The target was a bacterial HEAT repeat-containing protein.

Target sequence: MRISENIELLRDKDANIAYKALKELIEVSKSSNEVYTYVNDFIEMMHDENSYVRGRGLRLLAYNAKWDKSNKINECIDEYLSHFEDDKPIISRGCIQDSVLIAKAKPELSAKIMVALETFDRIYQDSMQSLIYRDRKTAANKIRQGEE

Starting minibinder sequence: SLRRFARRMERAAYDYDEDAFFALAAEASVKEGLDSRELHALVLRVLIRALERRLAAGDKDAKKKLGNMAALFDEYFPGDGEHEEVEKAFRRR

Predicted complex (target, then binder):
């Protein structure tokens, strides 16, 4: 499957198609910078009204952080971190969990990520609030251990 | 209890209420201490039961809609890679 075709499929309304495309792009991102060519698309996706499209963009930014030699992620890190308080709690959880990948790939951002993890003040109205609290602590611990 | 979570999750799946379904799955994983494989099994069982009820009610789109819920679950609750994803197992039914 061509990378460009999978990029378009990330917005597909059929979740089976979009998720398959996401998995293929993540797999390529583990060993190649080819997906990073589309980093501006991922930055655009994190503004999307559709929470699933937004989440896929955020995910791919994190998985491509190790290829980000031009520091495009550094330039948008404040917007990335604003999604710790995303309107949808599942997007918040994913973003918090994935931020560990960014901290590992870009140690100069670790302190900023840690501050964001520690200054969370959004209250979700359901049981997701306690889970997000735990996710914040888990991510912070993983980042601290990586500093050793 | 796990039985209570399964019943509530089945209702959310039957109603195609994705947000409620994901919130219940997350709550179950934490409060019942489910690992990735146990949560996968619970979600798959619940989606199959919702499918059976929707089909009995004449909903011809149920397999596609619940299959999409399975794929979204796999997307936001990634496993450890050591067991089959819910969407793939659900599609065989």
């Amino acid at each position: 499957m061509r990378i460009s075709e999978n990029i378009e499929l990330l917005r597909d309304k059929d979740a089976n198609i979009a998720y398959k495309a996401l998995k293929e792009l993540i797999e390529v991102s583990k060993s190649s910078n080819e997906v990073y060519t589309y980093v501006n698309d991922f930055i655009e996706m994190m503004h999307d009204e559709n929470s699933y499209v937004r989440g896929r963009g955020l995910r791919l930014l994190a998985y491509n952080a190790k290829w980000d030699k031009s520091n495009k992620i550094n330039e948008c890190i404040d917007e990335y971190l604003s999604h710790f308080e995303d309107d949808k709690p599942i997007i918040s959880r994913g973003c918090i969990q994935d931020s560990v990948l960014i901290a590992k790939a870009k140690p100069e951002l670790s302190a900023k990520i840690m501050v964001a993890l520690e200054t969370f003040d959004r209250i979700y109205q359901d049981s997701m609030q306690s889970l997000i609290y735990r996710d914040r602590k888990t991510a912070a611990n993983k980042i601290r251990q990586g500093e050793e | 209890s796990l039985r209570r979570f399964a019943r509530r999750m089945e209702r959310a799946a039957y109603d195609y209420d994705e947000d409620a379904f994901f919130a219940l799955a997350a709550e179950a994983s934490v409060k019942e201490g489910l690992d990735s494989r146990e949560l996968h099994a619970l979600v798959l069982r619940v989606l199959i039961r919702a499918l059976e009820r929707r089909l009995a009610a004449g909903d011809k789109d149920a397999k596609k809609k619940l299959g999409n819920m399975a794929a979204l679950f796999d997307e936001y609750f990634p496993g450890d890679g050591e067991h089959e994803e819910v969407e793939k197992a659900f599609r065989r039914r």

All structures and binding effects described here were predicted computationally rather than measured.

The first design carried E87S, in helix 5 of the binder, where the glutamate had rested against target N16. The mutation was predicted to be beneficial and was incorporated into the parent sequence. Serine made only marginal contact with N16, but binder R91 gained a hydrogen bond to it, suggesting that the shorter side chain made room for a better partner.

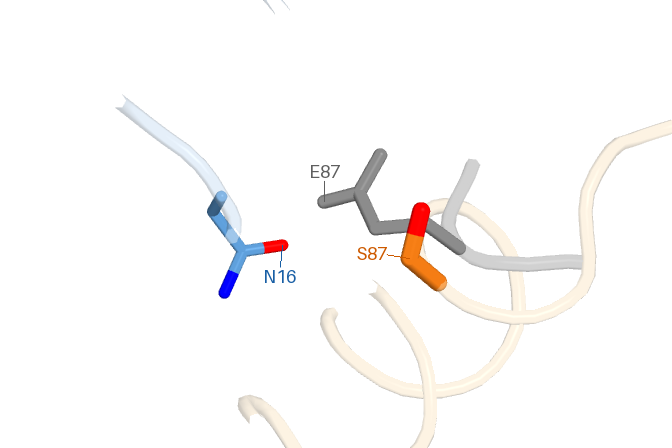
E87S beside target N16, with the old side chain in gray, the new one in orange and the target in blue. Here and below, any dashes link polar atoms that lie close in one sampled model; the text goes by what most predictions agree on, which may be fewer bonds.

E18D/L72F altered a helix 2 glutamate that hydrogen-bonded to and packed against target Y52, and a helix 4 leucine that contacted target A15 and Y52. The pair was predicted to be deleterious. D18 kept only the hydrogen bond, and although F72 retained both partners, binder E75 lost its packing against target R56. Either loss could have contributed.

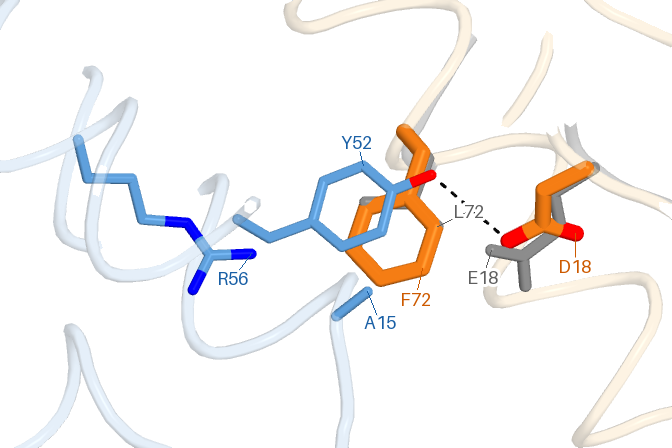
E18D and L72F with target A15, Y52 and R56.

In E75A/F77Q, the helix 4 glutamate had lain against target Y19, L22 and R56, forming a salt bridge with the last, while the loop phenylalanine had grazed target I90 and R93. A strongly deleterious effect was predicted. A75 touched Y19 and made a backbone hydrogen bond to target R59, and Q77 only brushed R93. Loss of the salt bridge and its surrounding packing was a plausible cause, although E75A was not tested alone.

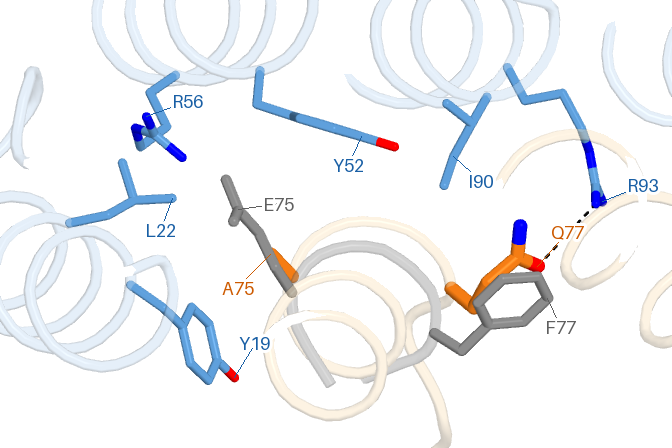
E75A and F77Q with target Y19, L22, R56, I90 and R93.

E27F/R91Q replaced two hydrogen-bonding residues, which engaged target S127 and N16, respectively. This design was predicted to be neutral and was not retained. F27 lay against target S127 and L131, and Q91 preserved the bond to N16. Added nonpolar contact may have offset the lost hydrogen bond to S127.

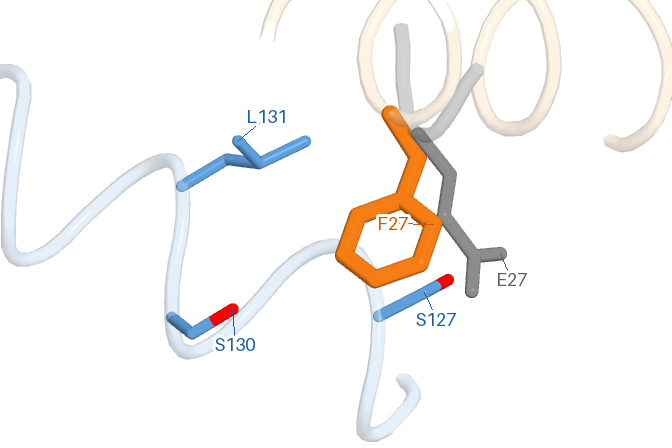
E27F with target S127, S130 and L131.

The next design was N68H/E85I. Binder N68, in helix 4, had packed against target A15 and hydrogen-bonded to its backbone, and loop residue E85 had formed a hydrogen bond with target Y19 and a salt bridge with target K23. The combination was predicted to be strongly deleterious. H68 contacted target A15, N16 and Y52, I85 had no stable partner, and the binder shifted, separating its A71 from A15 and N16. The original polar interactions probably helped position the binder.

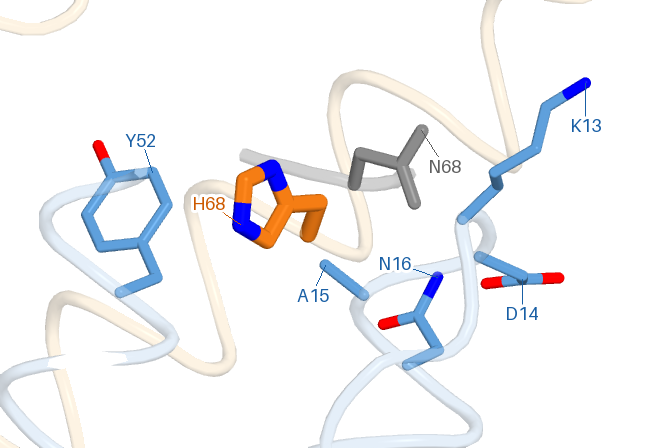
N68H with target A15, N16 and Y52.

A23E lengthened a helix 2 residue that sat against target M128. Its predicted effect was neutral, leaving the parent sequence unchanged. The glutamate only skimmed target P89, Q125 and M128. Elsewhere, binder F77 gained packing with target I90 while binder E18 lost packing with target Y52, changes that may have cancelled out.

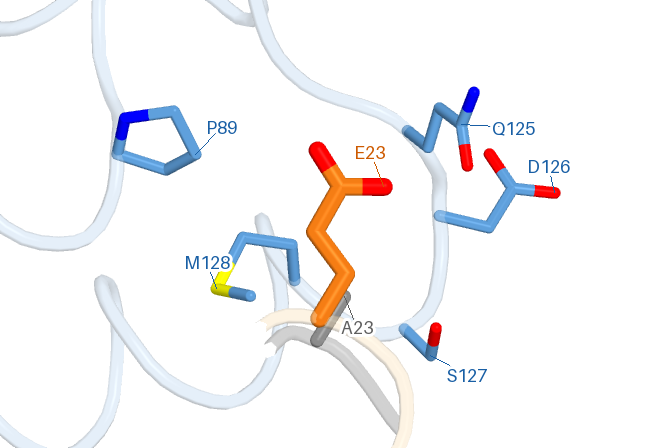
A23E with target P89, Q125 and M128.

A26K/E85P changed a helix 2 alanine lying loosely beside target R93, M128 and L131, together with the loop glutamate that engaged target Y19 and K23. The design was predicted to be strongly deleterious. K26 pressed against L131 and R93, bringing two positive charges together, P85 made no lasting contact, and binder E27, V30 and E75 each lost some packing. Charge repulsion and removal of the K23 salt bridge were both likely liabilities.

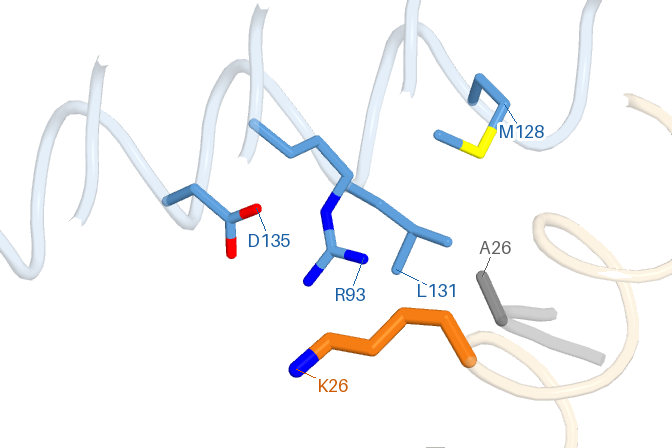
A26K with target R93, M128 and L131.

L72F was then examined alone, at the leucine contacting target A15 and Y52. It was predicted to be strongly deleterious. Phenylalanine kept both contacts, but binder E75 again lost its packing against target R56. The larger ring apparently disturbed a neighboring interaction without adding one of its own.

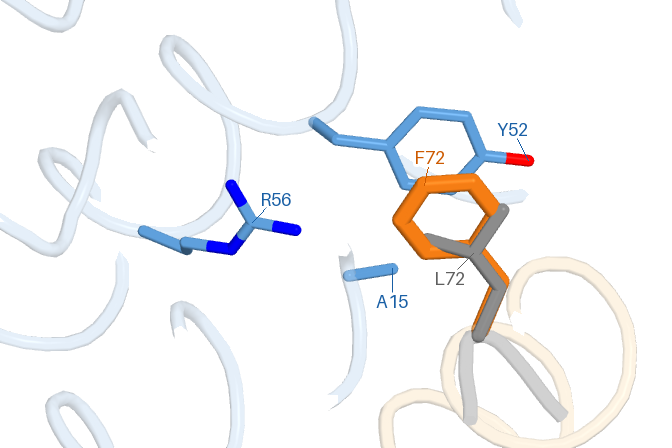
L72F with target A15, Y52 and R56.

Y76F removed the hydroxyl from a helix 4 tyrosine nestled among target Y52, I90 and I91. Predicted to be beneficial, it joined E87S in the parent sequence. Phenylalanine touched the same residues, so the contacts did not explain the gain. One possibility was that burying a hydroxyl in this largely nonpolar site carried a cost.

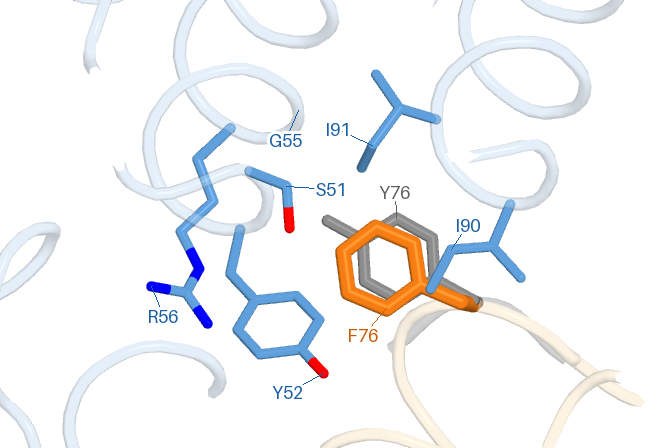
Y76F with target Y52, I90 and I91.

F77K replaced the loop phenylalanine at the fringe of target I90 and R93. A deleterious effect was predicted. Lysine formed no persistent target contact, perhaps because its positive charge suited neither the nonpolar isoleucine nor the arginine.

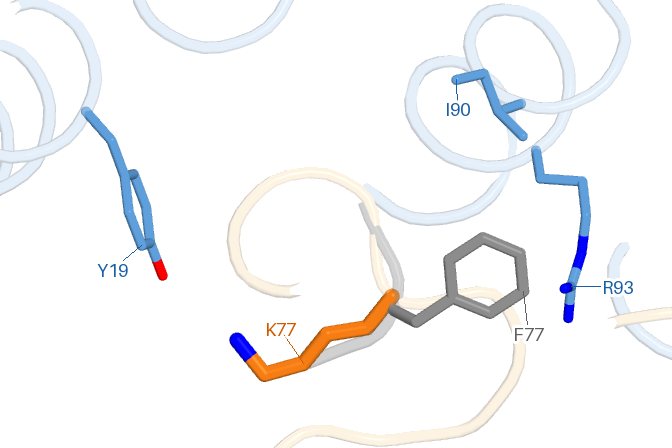
F77K with target Y19, I90 and R93.

A23E/S29I changed two helix 2 positions: A23 by then only grazed target Q125 and M128, and S29 had no consistent partner. The pair was predicted to be beneficial, and both mutations entered the parent sequence. E23 packed against Q125 and M128, I29 reached target L131, binder A26 and V30 gained contact with target S127, and V30 also met target S130. The earlier neutral result for A23E pointed to the new hydrophobic contact of I29, but that result came from a different parent sequence, and S29I was never isolated.

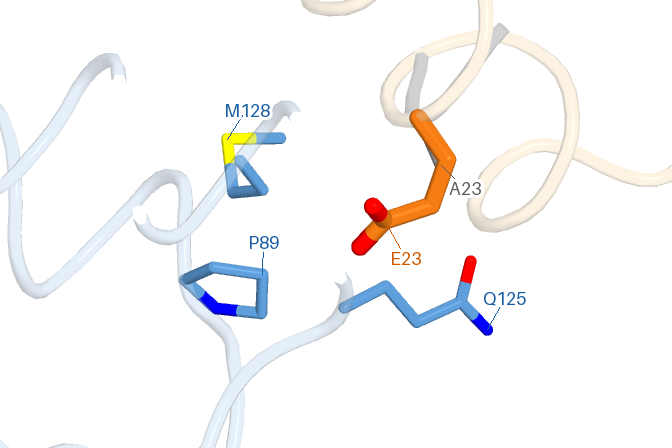
A23E with target P89, Q125 and M128.

E23Y/D74Y substituted the glutamate against target Q125 and M128 and a helix 4 aspartate that met target Y19 through packing and a backbone hydrogen bond. The predicted effect was strongly deleterious. Y23 added contact with target P89, but Y74 lacked the hydrogen bond, and binder E85 lost its salt bridge to target K23. These polar losses may have outweighed the extra aromatic surface.

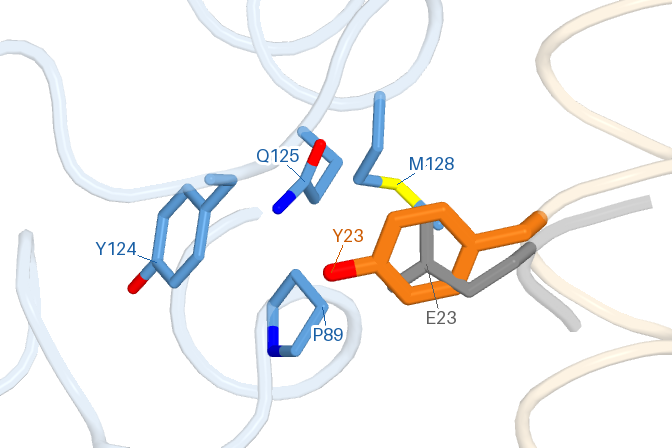
E23Y with target P89, Q125 and M128.

In N68D/F77L, the asparagine had hydrogen-bonded to the backbone of target A15, and the phenylalanine had rested on target I90. This design was predicted to be deleterious. D68 kept the bond but lay close to the like-charged target D14, while L77 contacted target R93 in place of I90. Repulsion, poorer hydrophobic packing or both could have been responsible.

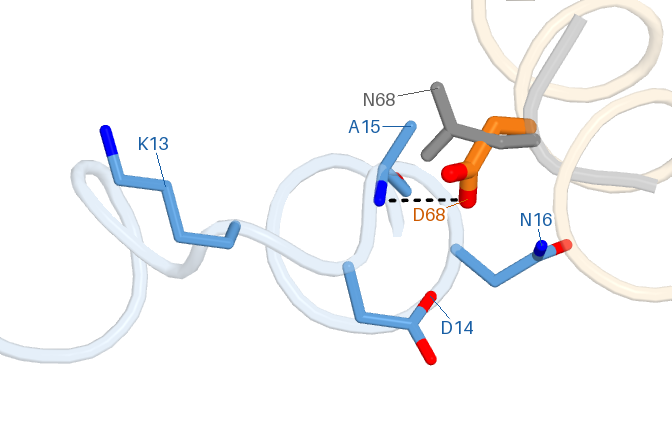
N68D with target D14, A15 and N16.

A26Y/E75Y replaced the alanine against target S127 and M128 and the glutamate that contacted target Y19 and L22 and paired with target R56. It was predicted to be strongly deleterious. The binder could not be placed reliably on the target, so no new contacts could be assigned. Crowding by the two rings and loss of the salt bridge were possible explanations.

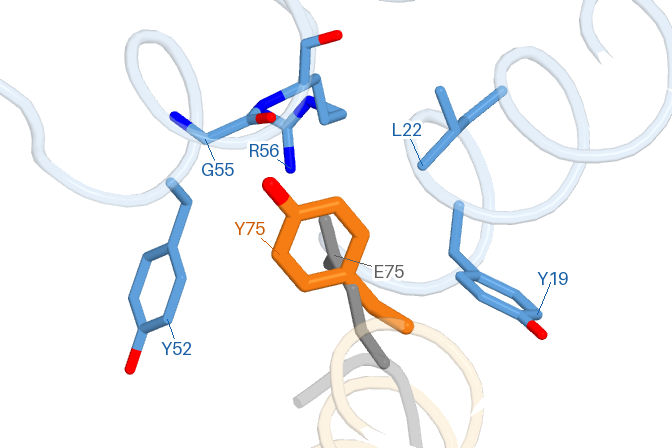
E75Y with target Y19, L22 and R56.

F22I/L72V shortened two hydrophobic binder residues that both touched target Y52, with F22 of helix 2 also contacting target I90 and L72 also contacting target A15. Together they were predicted to be strongly deleterious. I22 scarcely reached I90, and V72 retained only Y52. The smaller, β-branched side chains probably left this part of the interface underfilled.

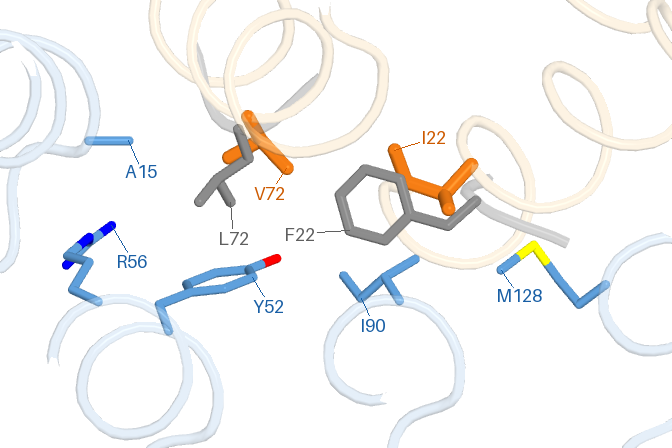
F22I and L72V with target A15, Y52 and I90.

F22W enlarged the same phenylalanine, which lay against target Y52 and I90. The mutation was predicted to be neutral and was not carried forward. Tryptophan maintained the packing with I90 and hydrogen-bonded to Y52, suggesting that either aromatic residue could span these two partners.

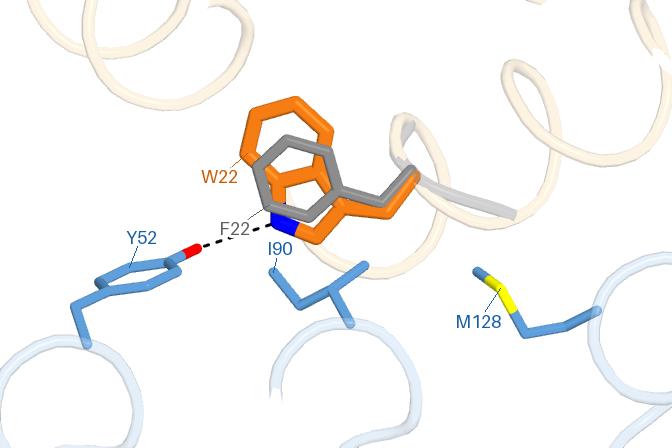
F22W with target Y52, I90 and M128.

A71K introduced a long, charged side chain where a helix 4 alanine had abutted target A15 and N16. A strongly deleterious effect was predicted. Lysine kept those contacts and reached target Y19, but the backbone hydrogen bonds from binder G67 to N16 and from binder D74 to Y19 were lost. Its bulk may have prevented the helix from approaching closely.

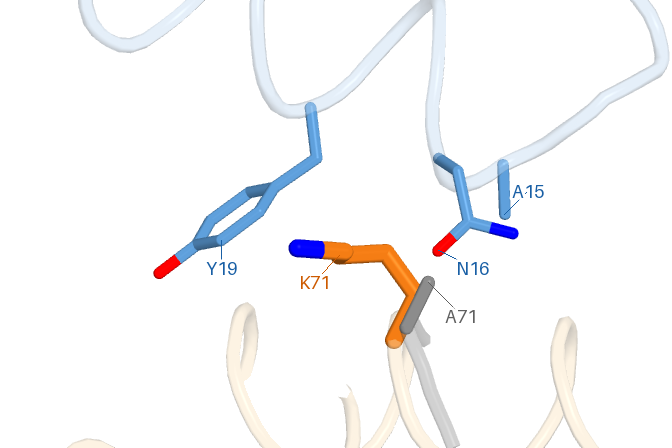
A71K with target A15, N16 and Y19.

A71G instead removed the methyl group facing target A15 and N16. This change was predicted to be neutral, and the parent sequence kept alanine. Glycine made only faint contact with target A15, N16 and Y19, binder E75 lost its packing with target L22, and binder R91 lost its hydrogen bond to N16. Tolerance of these losses suggested that small size mattered more here than the methyl contact.

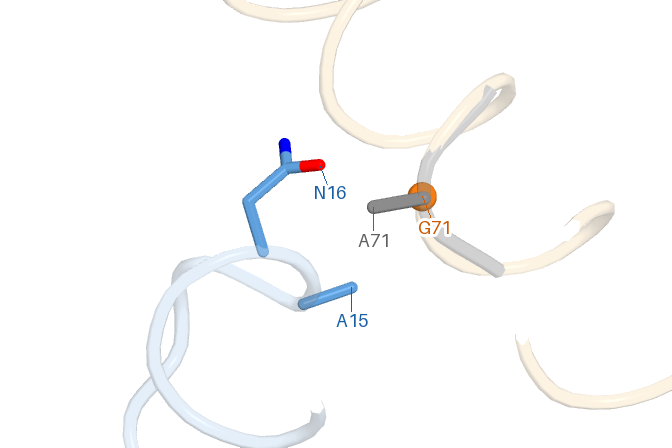
A71G with target A15 and N16.

The best design overall was A23E/S29I/Y76F/E87S. Relative to the starting sequence, these mutations together were predicted to be strongly beneficial, and the interface was modelled with confidence.

Final sequence: SLRRFARRMERAAYDYDEDAFFELAAEAIVKEGLDSRELHALVLRVLIRALERRLAAGDKDAKKKLGNMAALFDEFFPGDGEHEEVSKAFRRR

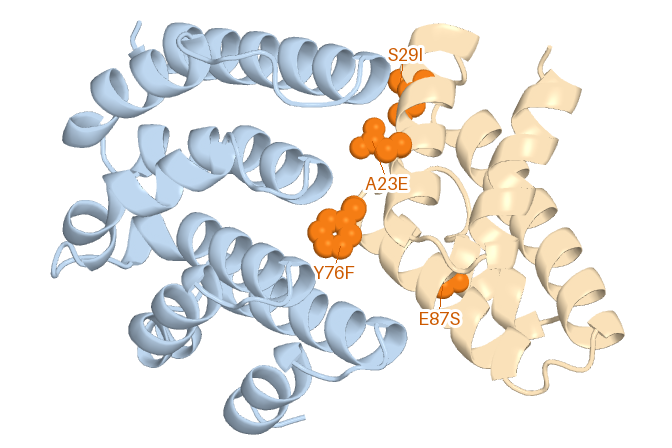
The final complex, with the target in pale blue, the binder in pale orange and the side chains that differ from the start as orange spheres.

Overall, the predictions favored an interface carried by binder helices 2 and 4, with F22, L72 and F76 covering the target surface formed by A15, Y52, I90 and I91. Binder position 22 accepted phenylalanine or tryptophan, position 72 did best with leucine, and phenylalanine was preferred at 76 and at loop position 77. Around this center, the favored designs kept acidic binder residues at 19, 75 and 85 opposite target K88, R56 and K23, respectively, along with hydrogen bonds from binder G67, N68 and D74 to target N16, A15 and Y19. They also had a small residue at binder position 71, serine at 87, and E23 with I29 to extend packing along the target from Q125 to L131.

The predictions disfavored lysine at binder positions 71 and 77 and phenylalanine at 72. Less directly, the paired mutations argued against shrinking both 22 and 72, removing the acids at 75 or 85, and placing like charges beside target R93 or D14.